# Redesigning a minibinder against a Ferruginibacter DUF4440 protein

An isoleucine on the outer face of a helix marked the center of this site on the DUF4440 domain-containing protein from Ferruginibacter. Small alanines lay to one side of it, charged and polar residues to the other, and a strand ran nearby.

Target sequence: MRRKKFYFLLMPFFLLTACYQTAGIKDATEQKAEMIAAEISFSEMSKQKGTRAAFMQFIDSNGVLLRPNCFPLVGADAIDFISQSNDTAYTMIWQPKGGNIAASGELGYTFGVYSVLPKNKVAAMHGTYVNIWKKQVNGSWKLLLDSGNEGIDIQK

Starting 91-residue binder: SLDLSGFTEEEREEVRELRAELREEFRAFFAEARAAAGLSEDDEDDEEEFEEEMEEEFEEMFQMALDTYGQDDPKLFLAILRALRKPLAAL

The two are predicted to dock like this:
Amino acid sequence: MRRKKFYFLLMPFFLLTACYQTAGIKDATEQKAEMIAAEISFSEMSKQKGTRAAFMQFIDSNGVLLRPNCFPLVGADAIDFISQSNDTAYTMIWQPKGGNIAASGELGYTFGVYSVLPKNKVAAMHGTYVNIWKKQVNGSWKLLLDSGNEGIDIQK
Amino acid sequence: SLDLSGFTEEEREEVRELRAELREEFRAFFAEARAAAGLSEDDEDDEEEFEEEMEEEFEEMFQMALDTYGQDDPKLFLAILRALRKPLAAL
């Protein structure tokens, strides 16, 4: 029996180390782009499939909704709030104006202007919002927190 | 028309390729959204209206992304387009 078994064990370790270093480095620009793409897709789904469907698709299971005249809606409470909402009378869209991502690349925020367009053709309503996003282990991005202010004419 | 003046020739070609791919993904998404709303499955006569609405909605989304992200940071814009393929296809 030969005493060369250590040679075989060292070879896999060397290759694994090289792959780990290459695979572990991600460009912050790429992660930011993915977050922004999730934000665009979220707004587009709200436009095309309705706001309830969009929030159900993107909300994290522990996500938070901050709404006027409500205590924070967390996790199951947020999901219940979304599932009971009625979006048949309006279309809601939003346009991100900016955002940034943590150096680690898996957590970031977006902010911008939202618009509510009633289907009965009365005047549109506008406001401002912030979204906090987190990349999941499967590579998808989920909405951890959504908050908005009503009225764009506000001097708050 | 698209204003790609801040892009290199290679970047312009990639934008055109990604745009064509995204249009096809958007078309599938848009068709699914109309079917979920009960609009398209019962009326084959509306196919021309479907294509016109789909093209308008796609152009609006694409132009907004280009206006917001494209001129000051072409590399970020290209990265956004590449990433958009994934979320749209997941729908």

All structures and effects on binding described here were computed, not measured. Each round mutated the best design so far, called the parent.

## Round 1: F29N+L84W+L91N

Binder F29, in helix 1, lay against target E44, M45, Q48 and K49. L84, in helix 3, covered target A37 and I40, and terminal L91 met target M45. The mutations were predicted to destabilize the complex greatly. W84 kept only I40, N29 grazed Q48 and N91 disengaged, suggesting a loss of hydrophobic cover.

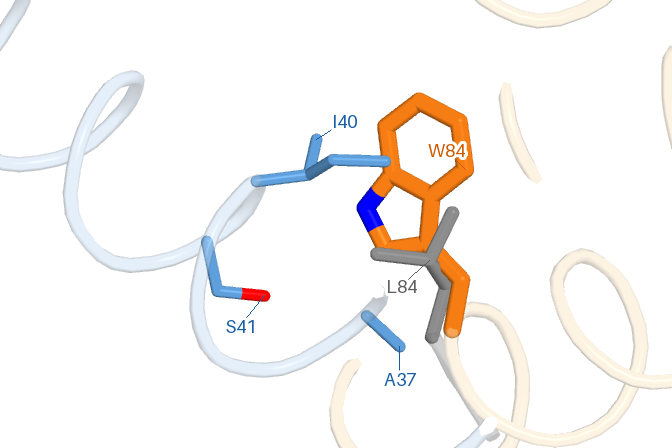
L84W near target A37, I40 and S41, with the old side chain gray, the new one orange and target residues blue. The close-ups each come from a single predicted structure, whose polar contacts are dashed; the text counts only contacts that most of the models share.

## Round 2: A33R+L76F+A79H

Binder A33, in helix 1, nestled against target Q48 and K49. In helix 3, L76 touched the target's own A33, which A79 grazed. This set was expected to hurt badly. F76 added target T29 and K32, and H79 reached target E30, but R33 only brushed K49. Arginine was probably ill suited beside that lysine.

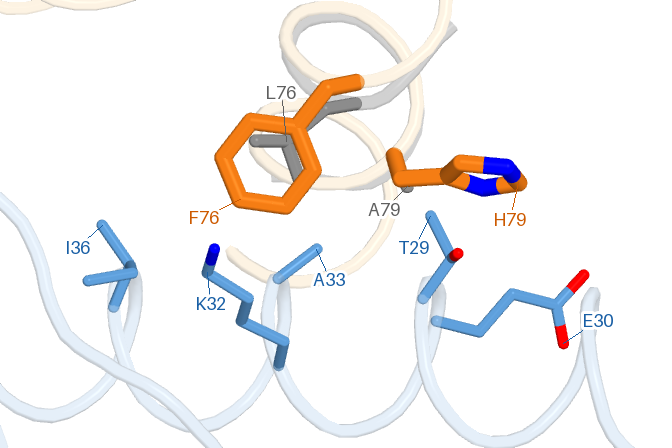
L76F+A79H beside target T29, E30, K32 and A33.

## Round 3: F26W+F30L+Y69F

In helix 1, F26 rested on target E44 and F30 on target Q48, while Y69 in helix 2 met target I36. The prediction was a less stable complex. All kept their partners, and F69 added target P96, so the contacts left the decline unexplained.

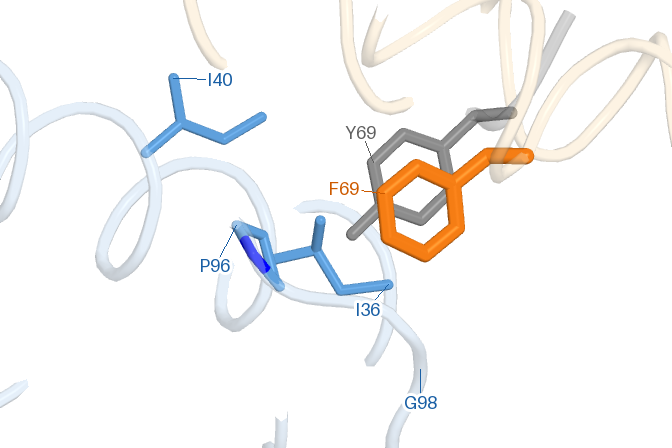
Y69F with target I36, I40, P96 and G98.

## Round 4: F26R+E57L+M64H+L76W

Binder E57, in helix 2, paired with target K47 and hydrogen-bonded to Q48, but sat near the like-charged E44. F26, M64 and L76 touched target E44, Q95 and A33, respectively. The changes were expected to hurt. R26 gained a salt bridge to E44 and H64 a hydrogen bond to Q95. Losing E57's polar bonds and most of binder F29's packing may have outweighed these.

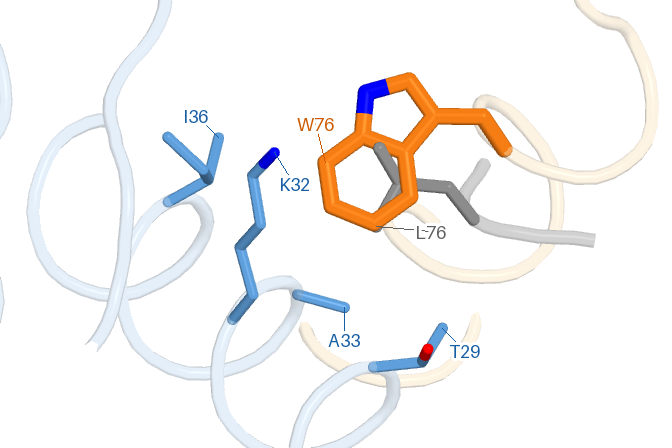
L76W alongside target K32, A33 and I36.

## Round 5: A36E+E57N+Y69F+I80L

Binder A36, in helix 1, had no steady partner, and E57 sat among target E44, K47 and Q48. Y69 touched target I36, and I80, in helix 3, covered target A33 and I36. The combination was predicted to stabilize the complex and became the parent.

E36 formed a salt bridge with target K49. N57 hydrogen-bonded to K47 and Q48 without putting a negative charge beside E44. F69 spread onto target P96 and G98, and L80 lay over target I36, A37 and I40. Better charge matching and broader packing were both plausible causes, though no mutation was tested alone.

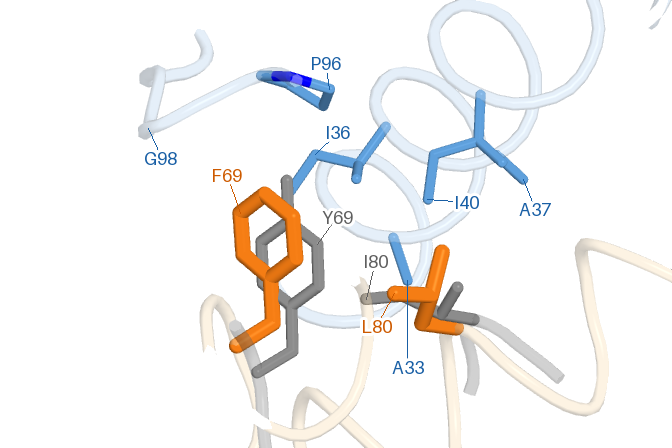
I80L+Y69F with target I36, A37, I40, P96 and G98.

## Round 6: E36W+N57L+M61H+P87Y

Binder E36 and N57 held their new polar bonds, M61 in helix 2 covered target I40 and E44, and P87 in helix 3 touched target A37. Strong destabilization was predicted. Y87 reached target F58 and the W141 backbone, but W36 disengaged, L57 could not hydrogen-bond, and H61 left I40 while bonding to E44. Those losses likely dominated.

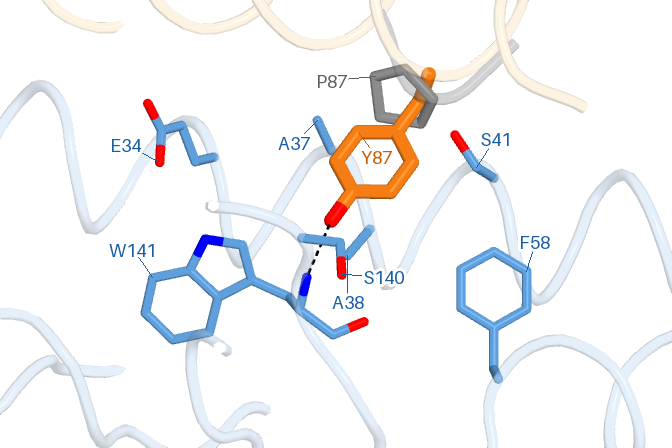
P87Y among target A37, A38, S41, F58 and W141.

## Round 7: F26Y+A33G+L80F

Binder F26 met target E44, binder A33 met target Q48 and K49, and L80 covered the patch around target I40. These mutations were expected to hurt severely. Y26 hydrogen-bonded to E44 and Q48, but binder N57 lost its Q48 bond and G33 made little contact. Glycine may have loosened helix 1, and F80, despite unchanged partners, may have been too bulky.

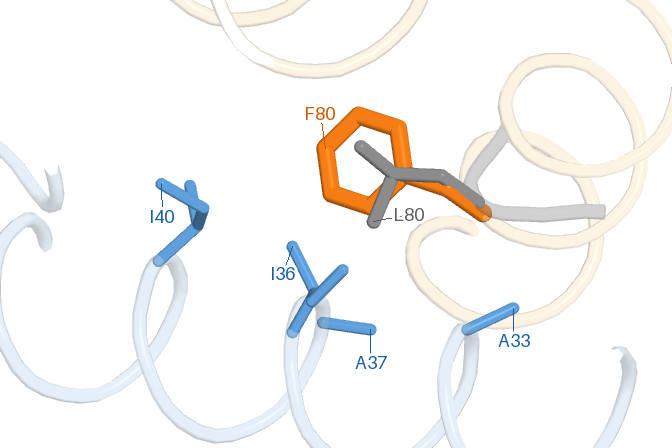
L80F over target I36, A37 and I40.

## Round 8: M64N+K75E+P87A

Binder M64, in helix 2, touched target I40, Q95 and P96. In helix 3, K75 grazed target T29 and P87 met target A37. The set was expected to help and was carried forward. E75 settled against T29, A87 kept A37, and binder L91 gained target S41, while N64 merely brushed Q95. Replacing proline perhaps steadied helix 3, but its share could not be separated.

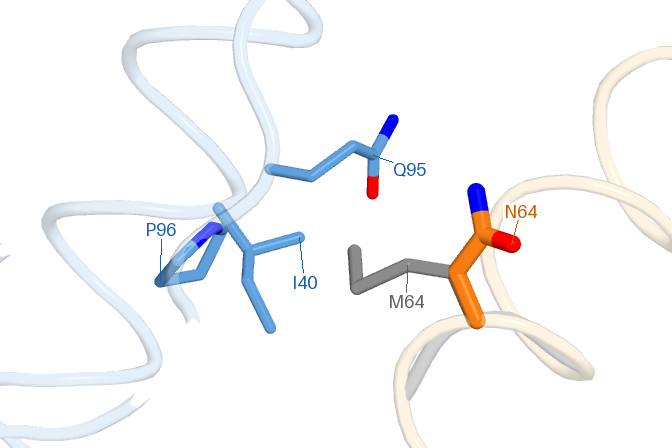
M64N near target I40, Q95 and P96.

## Round 9: A33L+L84K+L88Y+L91Q

Binder A33 adjoined target Q48 and K49, while the leucines together covered target A37, I40, S41, M45, Q57 and F58. The variant was predicted to destabilize the complex. L33 kept its partners and K84 hydrogen-bonded to S41, but K84 left I40, and Y88 and Q91 had no steady contact. This stretch apparently favored aliphatic side chains.

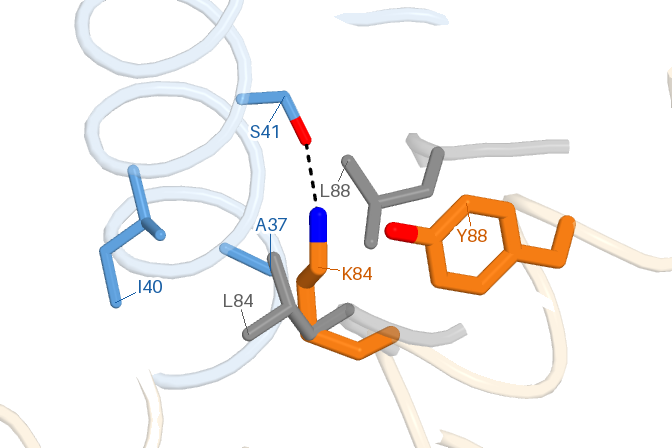
L84K+L88Y beside target A37, I40 and S41.

## Round 10: E60L+E75D+L91I

Binder E60, in helix 2, paired with target K47, E75 touched target T29, and L91 lay among target S41, M45, Q57 and F58. Predicted stability hardly changed, so the parent stayed. L60 and D75 made only glancing contact, while I91 kept most of the packing and gained a backbone hydrogen bond to target K49. The K47 salt bridge seemed either dispensable or compensated.

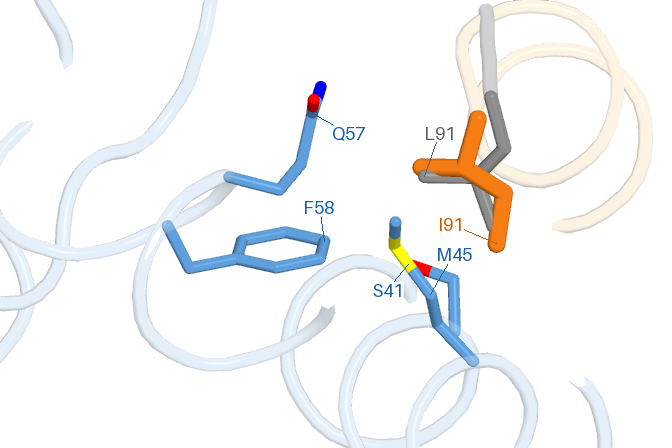
L91I among target S41, M45, Q57 and F58.

## Round 11: F26S+M61G+L76R+L84F

The original residues, spread over all three binder helices, together covered target K32, A33, A37, I40 and E44. Replacing them was expected to hurt greatly. The binder could not be placed reliably, leaving its contacts unknown. Removing so much hydrophobic surface may have undermined the interface or the fold.

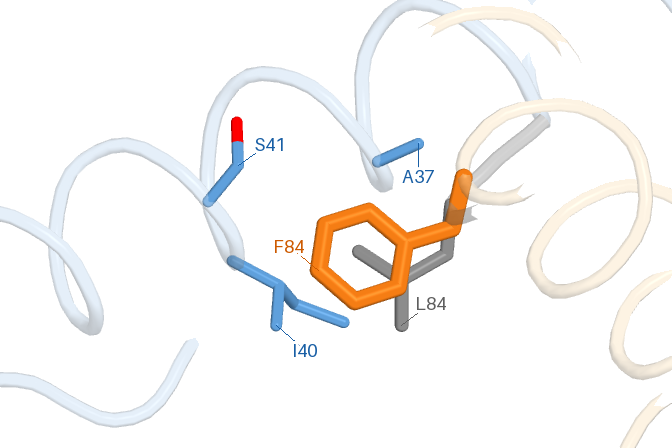
L84F near target A37, I40 and S41, with the variant overlaid on the parent's pose.

## Round 12: F29L+E60L+A83D

Binder F29 spanned target E44, M45, Q48 and K49, E60 paired with target K47, and A83 in helix 3 touched target E34. Destabilization was predicted. L29 retained only Q48, and D83 bonded to the E34 backbone but brought like charges together. Since round 10 had tolerated E60L, the other mutations were likelier causes.

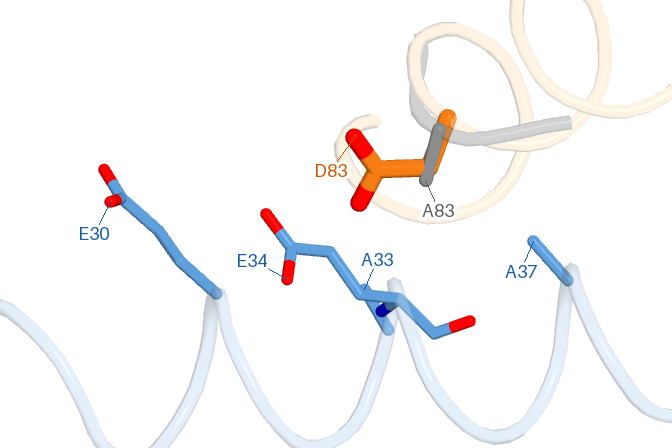
A83D next to target A33 and E34.

## Round 13: F26K+N64Q+T68W

Binder F26 leaned on target E44. In helix 2, N64 grazed target Q95 and T68 touched target K97. This trio was expected to hurt. K26 formed a salt bridge with E44, Q64 met Q95 and W68 kept K97, but binder F29 lost E44. As in round 4, a charge pair seemed a poor substitute for aromatic packing.

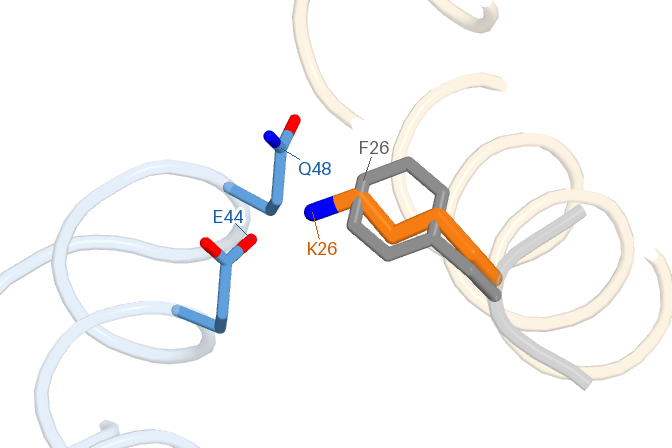
F26K with target E44 and Q48.

## Round 14: A65N+E75M+L76F

Binder A65, in helix 2, grazed target I40, E75 met target T29, and L76 covered target K32 and A33. The predicted effect was roughly neutral, and the parent was kept. N65 hydrogen-bonded to target Q95 and F76 added target I36, while M75 disengaged and binder F69 lost target G98. Gains and losses may have canceled.

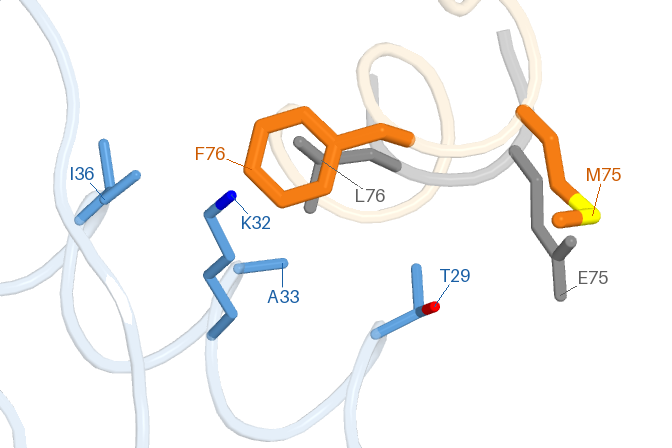
L76F+E75M alongside target T29, K32, A33 and I36.

## Round 15: F69I+A83Q+L88G+A90E

Binder F69 bridged target I36 and the strand from P96 to G98. A83 and L88 touched target E34 and S41, respectively, and A90 grazed target Q57. A far less stable complex was predicted. Q83 added target A33, but I69 only skimmed the ring's former partners, G88 and E90 held nothing, and binder L91 lost target M45 and F58. Packing had apparently weakened at both ends of the site.

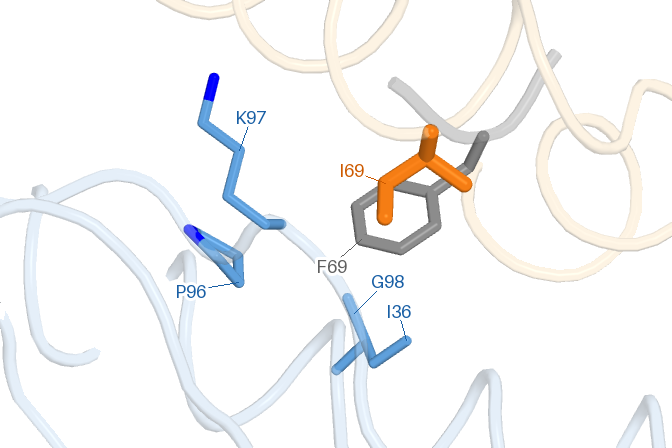
F69I near target I36, P96, K97 and G98.

## Round 16: E32D+E36N+L84A+L88E

Binder E32 and E36 paired with target K49, L84 covered target A37 and I40, and L88 met target S41. The mutations were expected to hurt. D32 kept its salt bridge, but N36 and A84 barely reached the target and E88 disengaged. Thinner central packing and weaker charge pairing probably contributed.

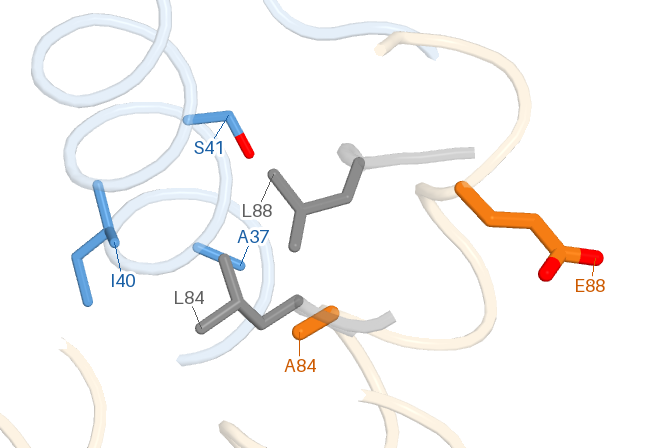
L84A+L88E beside target A37, I40 and S41.

## Round 17: A65G+E75R+A87Y+L88R

Binder A65 grazed target I40, while E75, A87 and L88 touched target T29, A37 and S41, respectively. The set was predicted to destabilize the complex. Y87 again reached target F58 and W141, but G65 and R88 had no steady partners and R75 only brushed T29. These losses may have masked any benefit from tyrosine.

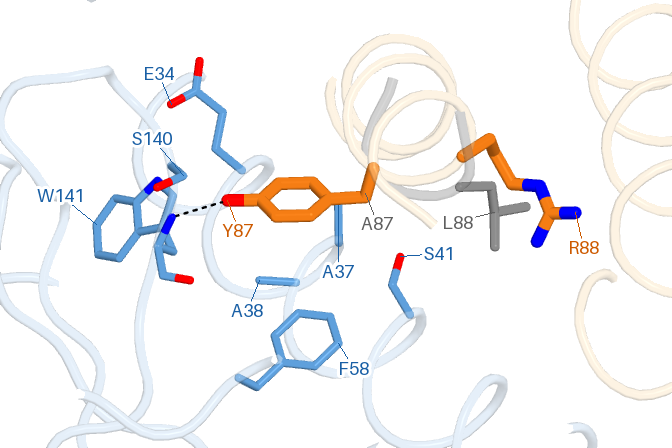
A87Y+L88R among target A37, S41, F58 and W141.

## The design with A36E+E57N+M64N+Y69F+K75E+I80L+P87A

The best design combined the mutations of rounds 5 and 8. Its interface was modelled with confidence, and it was predicted to form a more stable complex than the starting binder.

Final sequence: SLDLSGFTEEEREEVRELRAELREEFRAFFAEARAEAGLSEDDEDDEEEFEEEMEENFEEMFQNALDTFGQDDPELFLALLRALRKALAAL

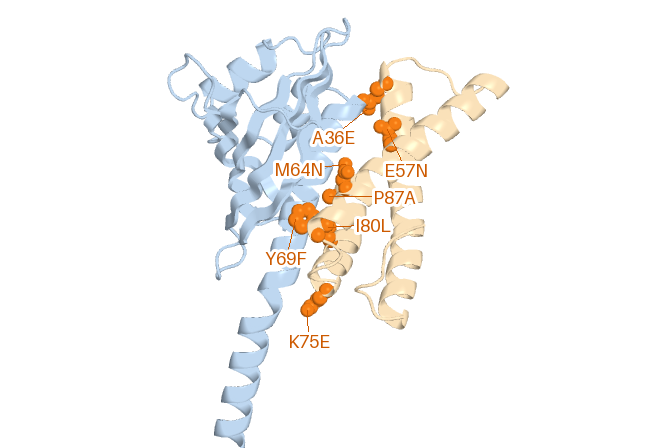
The final complex, with the target pale blue, the binder pale orange and side chains that differ from the start as orange spheres.

## What the predictions favored

The predictions favored hydrophobic cover over target I36, A37 and I40, supplied by binder M61, L80 and L84. L88 and an aliphatic residue at 91 extended it toward target S41, M45 and F58. Phenylalanine suited binder positions 26 and 29, by target E44, and position 69, against the strand. At the polar end, the preferred design offered E32 and E36 to target K49 and a neutral N57 to target K47 and Q48. Alanine served at binder 33, 83 and 87, while 60, 75 and 76 tolerated some variation.

Sets that put charge at binder 26, 84 or 88, glycine in a helix, or an acid beside target E34 were disfavored, and new polar bonds often failed to make up for lost packing. Because mutations always came in groups, each single-position preference remained an inference.